The nanobody studied here covers a mixed surface on a bacterial thioredoxin domain-containing protein. At its centre, an exposed tryptophan precedes the Cys-Gly-Pro-Cys motif typical of the family. Around it lie an acidic loop, a stretch bearing a methionine and an arginine, and loops whose backbone is available for hydrogen bonding.

Target sequence: MQPIPVLAEAPRVGHLAPDFVLTTLDGREVRLSDYRGHVVFLNFWATWCGPCKVEMPAMERLYREYRRQGFAILAVSTDEEGAAVTRPFRDSLGLSFTIAHDPEMIAGRLYGVRTLPVTFLVNRDGVITHRIFGARDWGDAEARDGIQKLLRIR

Starting nanobody sequence: QVQLVESGGGSVQAGGSLRLSCAASGYTLSTHRVAWFRQAPGKGDERVAVIRLAEGYTNYADSVKGRFTISQDNAKNTVYLQMNSLKPEDTALYYCASIILSSSRSVEYNWGQGTQVTVSS

Co-folded model of the target and the binder:
Amino acid sequence: MQPIPVLAEAPRVGHLAPDFVLTTLDGREVRLSDYRGHVVFLNFWATWCGPCKVEMPAMERLYREYRRQGFAILAVSTDEEGAAVTRPFRDSLGLSFTIAHDPEMIAGRLYGVRTLPVTFLVNRDGVITHRIFGARDWGDAEARDGIQKLLRIR
Amino acid sequence: QVQLVESGGGSVQAGGSLRLSCAASGYTLSTHRVAWFRQAPGKGDERVAVIRLAEGYTNYADSVKGRFTISQDNAKNTVYLQMNSLKPEDTALYYCASIILSSSRSVEYNWGQGTQVTVSS
């Protein structure tokens, strides 16, 4: 079977989120498929991305509020420097959600990432339900209601 | 409207050199991040080099360190990838991307179409 060009299509809402393996800031491997049963907030970002930084305090509050209900944030850094830049960034903002590294843009290209930040909401069955471009206030009522609806589905 | 155009690809023998160009129009590169990527048959994309023009920072994939050099000519609004000591494994479609601030809420990669590099043994 001849390989198909990697840029054929980005994943679509209503389809299974493509799996990947990345290394987290604490040195562990994570697979997206390990999150089955959780609602996953899959966020692509970089430390040099100003709008990415702007939305993260609200993401942290959202994570702290819902993490015990099966809500996970997987924040995939596209920084080529990896942990050298993401660790001080995490520390400065007091972030507690999972940060994983994609310094070669393997996951980023797989997900067709052309803008930052971009967020994919992935339901408990691993299906992409939403793709959100750009920073937003994740603490507002609409965002919170959307997350709660996904969490209610078992 | 912003545009990136790659040039300089071609065929060379192993051990040879090529210089790729990534020329921007519609905006000025001097405060942007520019990266070179490559896609080889049967492999996924690889980010081979990055330059952050404001800081002068460069970074390279391990597979090309010491052989490839990314640089800029601000007067020509162009970023270069100098590729030395080329190997058959370097055969790929090479393309560049730059970062454009698209709104207060996002940044955007602008991609070129790519230029083919073929290295024969």

Residues are numbered sequentially along each chain, without an antibody numbering scheme. All structures and outcomes are computed predictions, and real binding may differ.

In the starting design, the binder's CDR3 loop makes backbone hydrogen bonds with target Arg114, Leu116 and Ala135 and rests against Trp48. Arginines in CDR1 and CDR2 pair with target Glu80 and Glu81, while the framework lies over target Glu104, Met105 and Arg109. Each trial modifies the best design so far, called the incumbent, and is compared with it.

## Trial 1: Arg33His and Tyr109Glu

Combining Arg33His in CDR1 with Tyr109Glu in CDR3 gives a design that ranks worse, and neither substitution is kept. In the incumbent, binder Arg33 lies against target Trp48 and forms a salt bridge with Glu80, while binder Tyr109 contacts target Arg114 and Leu116. Histidine is shorter and mostly neutral, and glutamate puts a charge where a ring was, so either could be responsible. The variant cannot be placed reliably on the target, leaving its contacts unknown.

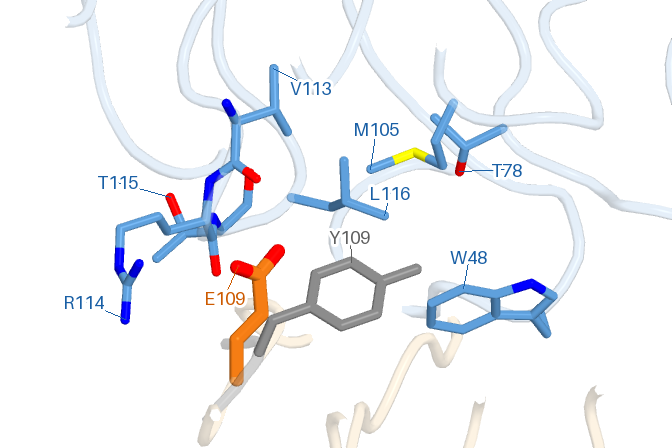
Tyr109Glu, overlaid on the incumbent's pose, with the old side chain in gray, the new one in orange and target residues including Met105, Arg114 and Leu116 in blue. In every panel, a dashed line is a polar contact in that particular model; the text follows the consensus of the predictions, so the two can differ.

## Trial 2: Val50Pro and Tyr109Phe

Val50Pro in CDR2 and Tyr109Phe in CDR3 are together predicted to be deleterious, so the incumbent stands. Binder Val50 originally touches target Glu80, but the variant has no dependable binding geometry. Proline lacks a backbone amide hydrogen and may distort the strand carrying position 50, whereas phenylalanine removes only a hydroxyl. This trial alone cannot separate their effects.

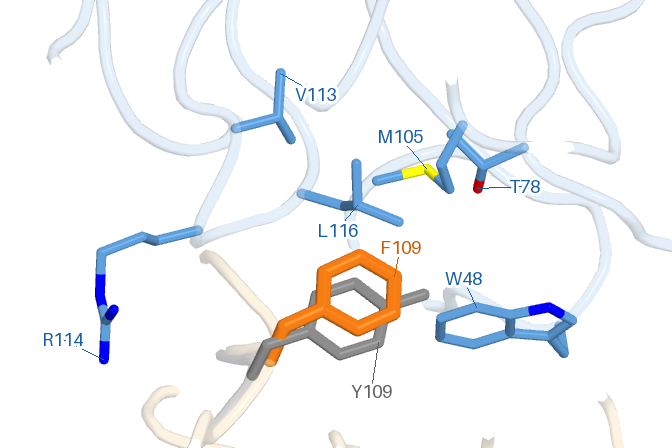
Tyr109Phe beside target Trp48, Met105, Arg114 and Leu116.

## Trial 3: Arg105Trp

With Arg105Trp in CDR3, the modelled interaction gets weaker, and arginine is retained. Binder Arg105 hydrogen bonds to the backbone of target Ala135, partly through its own backbone. Where the tryptophan variant sits is uncertain, but a rigid, bulky ring may suit this site less well than a flexible, positively charged chain.

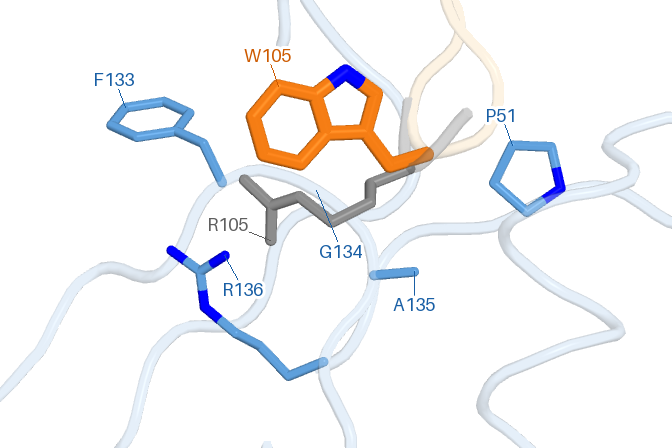
Arg105Trp near target Pro51 and the segment from Phe133 to Arg136.

## Trial 4: Ser103Phe

The CDR3 substitution Ser103Phe is predicted to be neutral and is not adopted. Serine only grazes target Pro51, and the much larger phenylalanine does no more. Added hydrophobic surface apparently brings little when it has nothing to settle against.

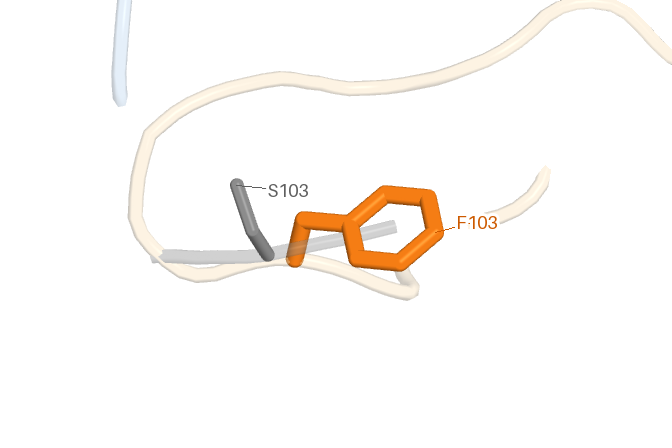
Ser103Phe, with no target residue near enough to be drawn.

## Trial 5: Glu108Pro

Glu108Pro, also in CDR3, comes out behind in the prediction and is discarded. Binder Glu108 rests against target Thr115, between residues that hydrogen bond to the backbone of target Leu116 and Arg114. The variant's orientation is unresolved, but proline could plausibly bend this segment away from the shape that the pairing requires.

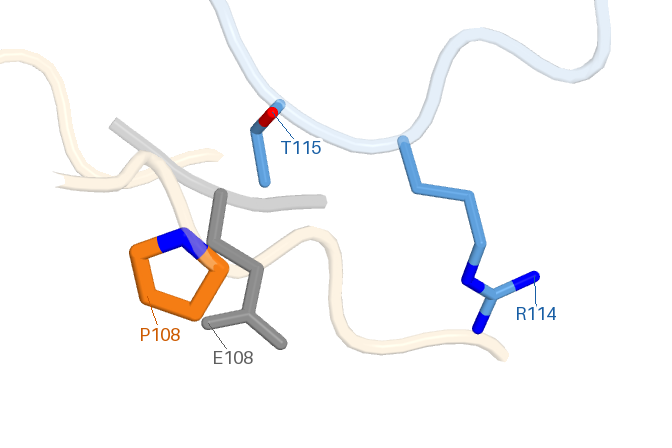
Glu108Pro, overlaid on the incumbent's pose, beside target Arg114 and Thr115.

## Trial 6: Tyr109Val

On its own, Tyr109Val is predicted to destabilize the complex, and the starting design remains the incumbent. The binder's tyrosine lies against target Arg114 and Leu116, whereas no trustworthy arrangement emerges with valine. A short, branched side chain probably cannot cover the surface reached by an aromatic ring, suggesting that hydrophobic character alone is insufficient.

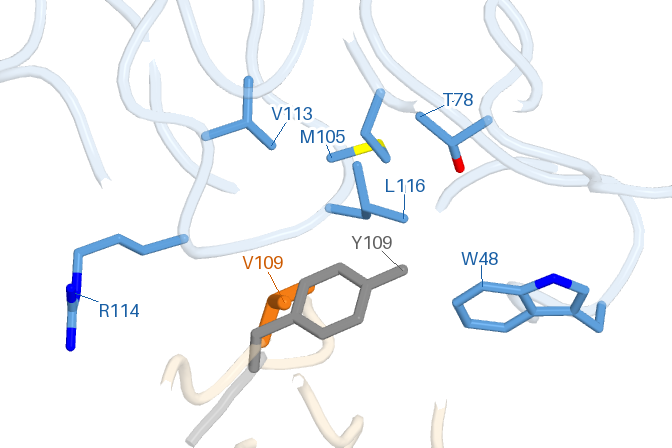
Tyr109Val among target residues including Met105, Val113, Arg114 and Leu116.

## Trial 7: Ser104Pro

Ser104Pro in CDR3 ranks better, and the variant becomes the incumbent. Like serine, the proline only brushes target Pro51. The new contacts appear in the framework, where binder Arg47 meets target Met105 and binder Ala61 meets target Glu104. Because proline restricts backbone rotation, it may favor a loop shape that seats the whole nanobody better.

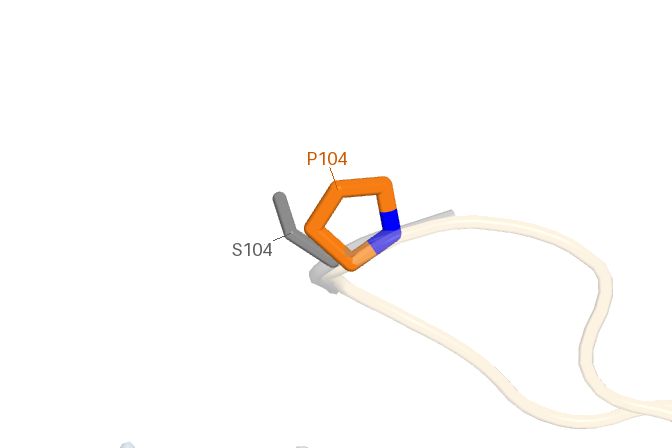
Ser104Pro, with no target residue within drawing distance.

## Trial 8: Leu101Glu and Arg105Lys

When Leu101Glu and Arg105Lys enter CDR3 together, the modelled interaction gets stronger, and both are carried forward. Binder position 101 makes no persistent contact with the target before or after. Lys105 preserves the backbone hydrogen bond to target Ala135 but gives up arginine's packing against that residue. These contacts do not explain the gain, and neither substitution can be credited alone.

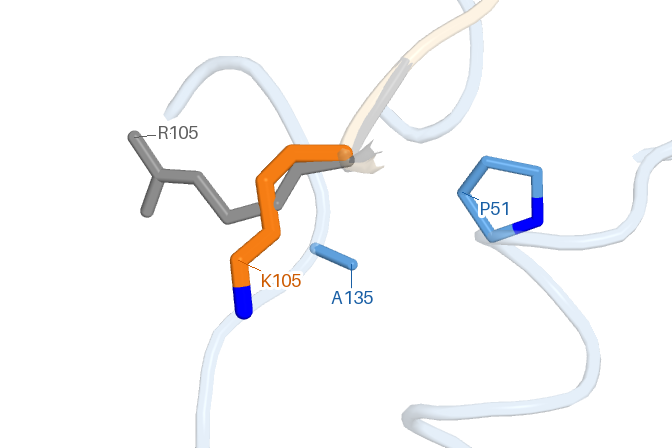
Arg105Lys next to target Pro51 and Ala135.

## Trial 9: Tyr109Phe

Tyr109Phe, now made by itself, is predicted to be beneficial and joins the incumbent. Both rings lie against target Met105, Arg114 and Leu116, and the backbone hydrogen bond to Arg114 persists. With the contacts unchanged, one possible explanation is that the hydroxyl is costly to bury in largely nonpolar surroundings. The result casts suspicion on Val50Pro in trial 2, although the surrounding sequence has since changed.

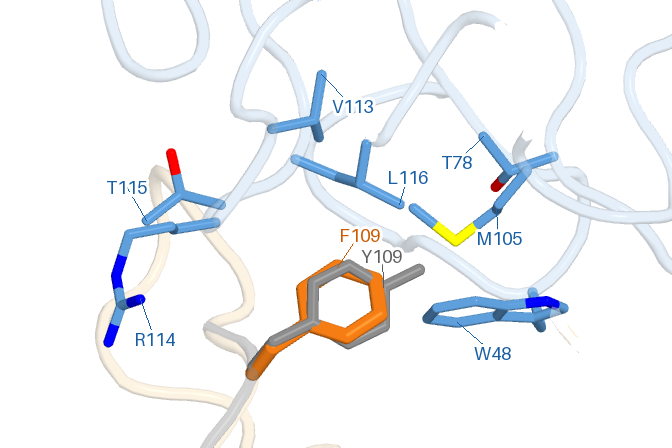
Tyr109Phe with target residues including Thr78, Met105, Arg114 and Leu116.

## Trial 10: Ile100Thr

The design carrying Ile100Thr in CDR3 comes out ahead in the prediction and replaces the incumbent. Neither residue engages the target consistently, so the contacts offer no explanation. Threonine keeps the branching of isoleucine while being smaller and more polar, which might suit the loop's own conformation or its exposure to water.

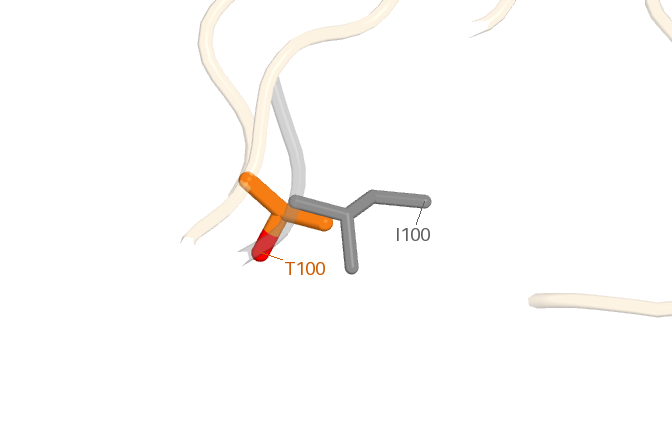
Ile100Thr, with no target residue close enough to appear.

## Trial 11: Arg52Lys

Arg52Lys in CDR2 ranks far worse and is rejected. In the incumbent, binder Arg52 forms salt bridges with target Glu80 and Glu81. Lysine keeps only the bridge to Glu81, and a new contact between binder Phe109 and target Trp48 does not compensate. Since the charge is unchanged, the penalty probably reflects the reach and shape of arginine's guanidinium group, which donates hydrogen bonds in several directions.

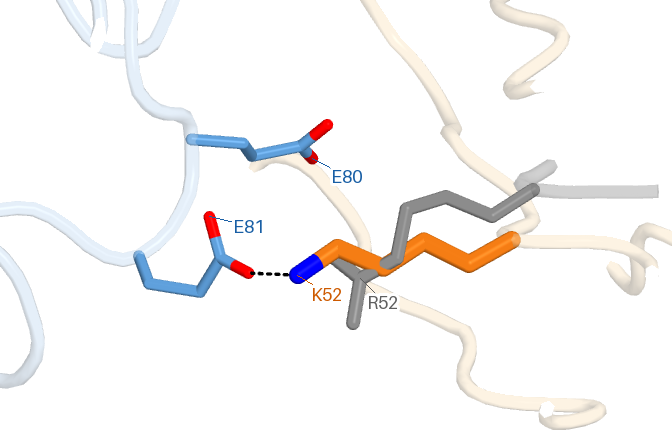
Arg52Lys facing target Glu80 and Glu81.

## Trial 12: Asn59Lys

Another CDR2 substitution, Asn59Lys, weakens the modelled interaction, so asparagine stays. Both side chains touch target Glu80, but lysine forms no salt bridge with it, and binder Arg47 loses its contact with that glutamate. The added charge may crowd a region already served by the binder's arginines. Proximity to an acid does not ensure an ion pair.

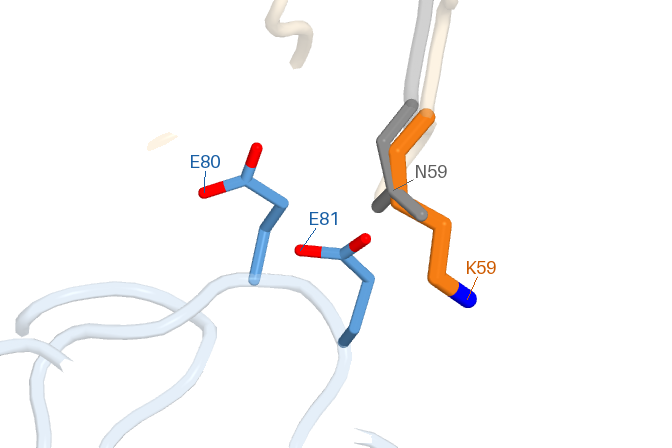
Asn59Lys alongside target Glu80 and Glu81.

## Trial 13: Tyr57Lys and Ser106Val

Tyr57Lys in CDR2 and Ser106Val in CDR3 are jointly predicted to stabilize the complex, and both are adopted. Where binder Tyr57 simply rested against target Glu81, lysine forms a salt bridge. Binder Ser106 had only glancing contact with target Pro51, Leu116 and Gly134, whereas valine settles against Thr115.

There are also losses: binder Arg52 no longer pairs with target Glu80, and binder Glu108 leaves target Thr115. Either new interaction could account for the net gain. The result also suggests that losing the Glu80 bridge is not the whole explanation for trial 11.

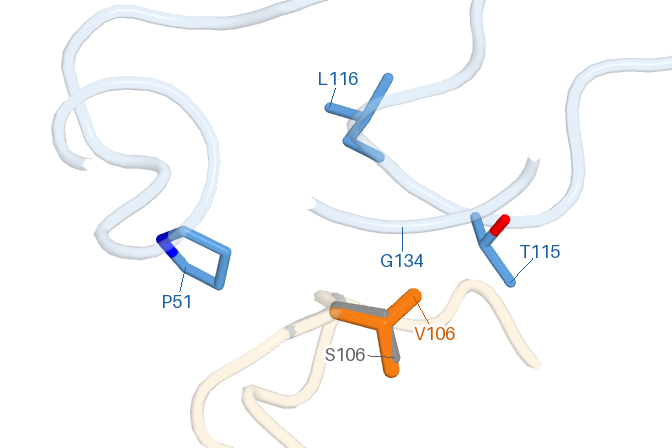
Ser106Val with target Pro51, Thr115, Leu116 and Gly134.

## Trial 14: Arg33Leu and Val107Ile

Pairing Arg33Leu in CDR1 with Val107Ile in CDR3 is predicted to be strongly deleterious, leaving the incumbent in place. Leucine still touches target Trp48 but cannot form the salt bridge with Glu80. Isoleucine retains the backbone bond to target Leu116 and the contacts with Trp48 and Pro51, but loses Cys49.

Elsewhere, binder Arg52 reaches target Trp48 and regains Glu80, and binder Gln39 hydrogen bonds to the backbone of target Val6, without rescuing the design. The lost charge is a plausible cause, although a poorer fit of the larger isoleucine cannot be excluded.

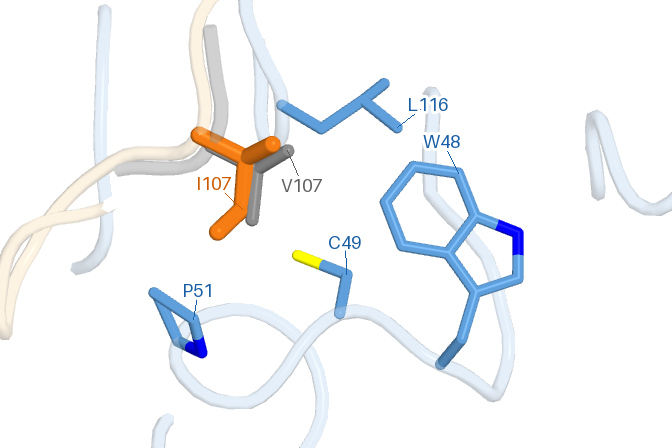
Val107Ile beside target Trp48, Cys49, Pro51 and Leu116.

## Trial 15: Arg52Leu

With Arg52Leu in CDR2, the design falls far behind in the prediction and is set aside. The salt bridge to target Glu81 disappears, and leucine finds no lasting contact in its place. Added packing between binder Tyr95 and target Arg109 does not offset this. Together with the lysine variant, the result suggests that the acidic loop favors arginine's geometry as well as its charge.

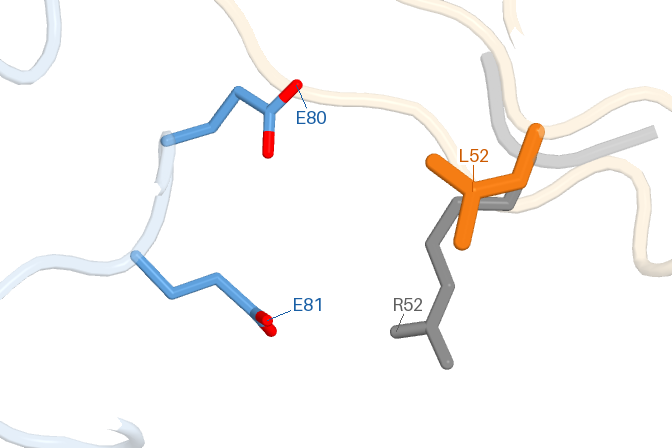
Arg52Leu opposite target Glu80 and Glu81.

## Trial 16: Val50Ile and Phe109Gln

Val50Ile in CDR2 and Phe109Gln in CDR3 make the modelled interaction much weaker, and neither is retained. Isoleucine touches target Glu80 as valine does. Glutamine keeps the contacts with target Met105 and Arg114, including the backbone hydrogen bond, but loses Leu116. A need for an aromatic ring would fit the other variants at binder position 109, though extra bulk at position 50 may also contribute.

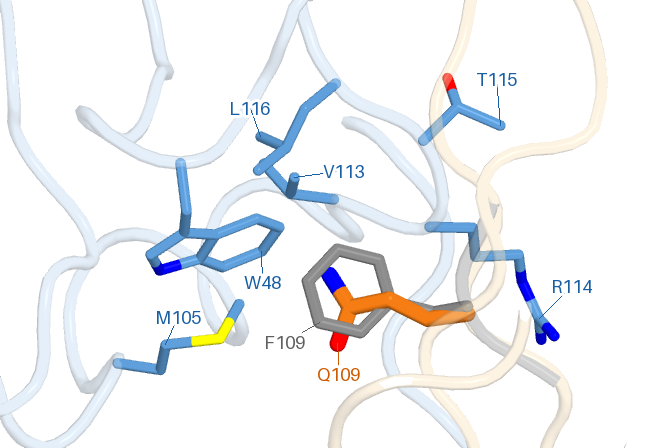
Phe109Gln among target residues including Trp48, Met105, Arg114 and Leu116.

## What the predictions favor

The best design is the incumbent established in trial 13. It carries Tyr57Lys, Ile100Thr, Leu101Glu, Ser104Pro, Arg105Lys, Ser106Val and Tyr109Phe, ranks far better than the starting nanobody, and has a confidently predicted interface.

Final sequence: QVQLVESGGGSVQAGGSLRLSCAASGYTLSTHRVAWFRQAPGKGDERVAVIRLAEGKTNYADSVKGRFTISQDNAKNTVYLQMNSLKPEDTALYYCASITESSPKVVEFNWGQGTQVTVSS

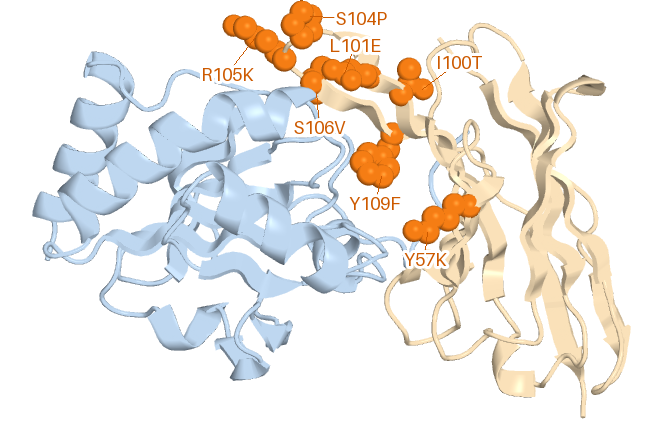
The final complex, with the target in pale blue, the binder in pale orange and side chains that differ from the start as orange spheres.

The predictions favor a CDR3 whose backbone at positions 105, 107 and 109 pairs with target Ala135, Leu116 and Arg114, respectively. Phenylalanine is the preferred residue among those tried at binder position 109, and the best design has valines at 106 and 107, against target Thr115 and the Trp48 region. Proline at binder position 104 and threonine at 100 are favored despite little direct contact. The framework, left unaltered throughout, covers target Glu104, Met105 and Arg109.

Opposite target Glu80 and Glu81, the favored binder presents well-placed positive charges. The evidence is clearest for arginine at position 52, while support for Arg33 and Lys57 comes only from paired substitutions. The predictions argue against replacing binder Arg52, even with lysine, and against lysine at 59, tryptophan at 105, proline at 108 or a nonaromatic side chain at 109.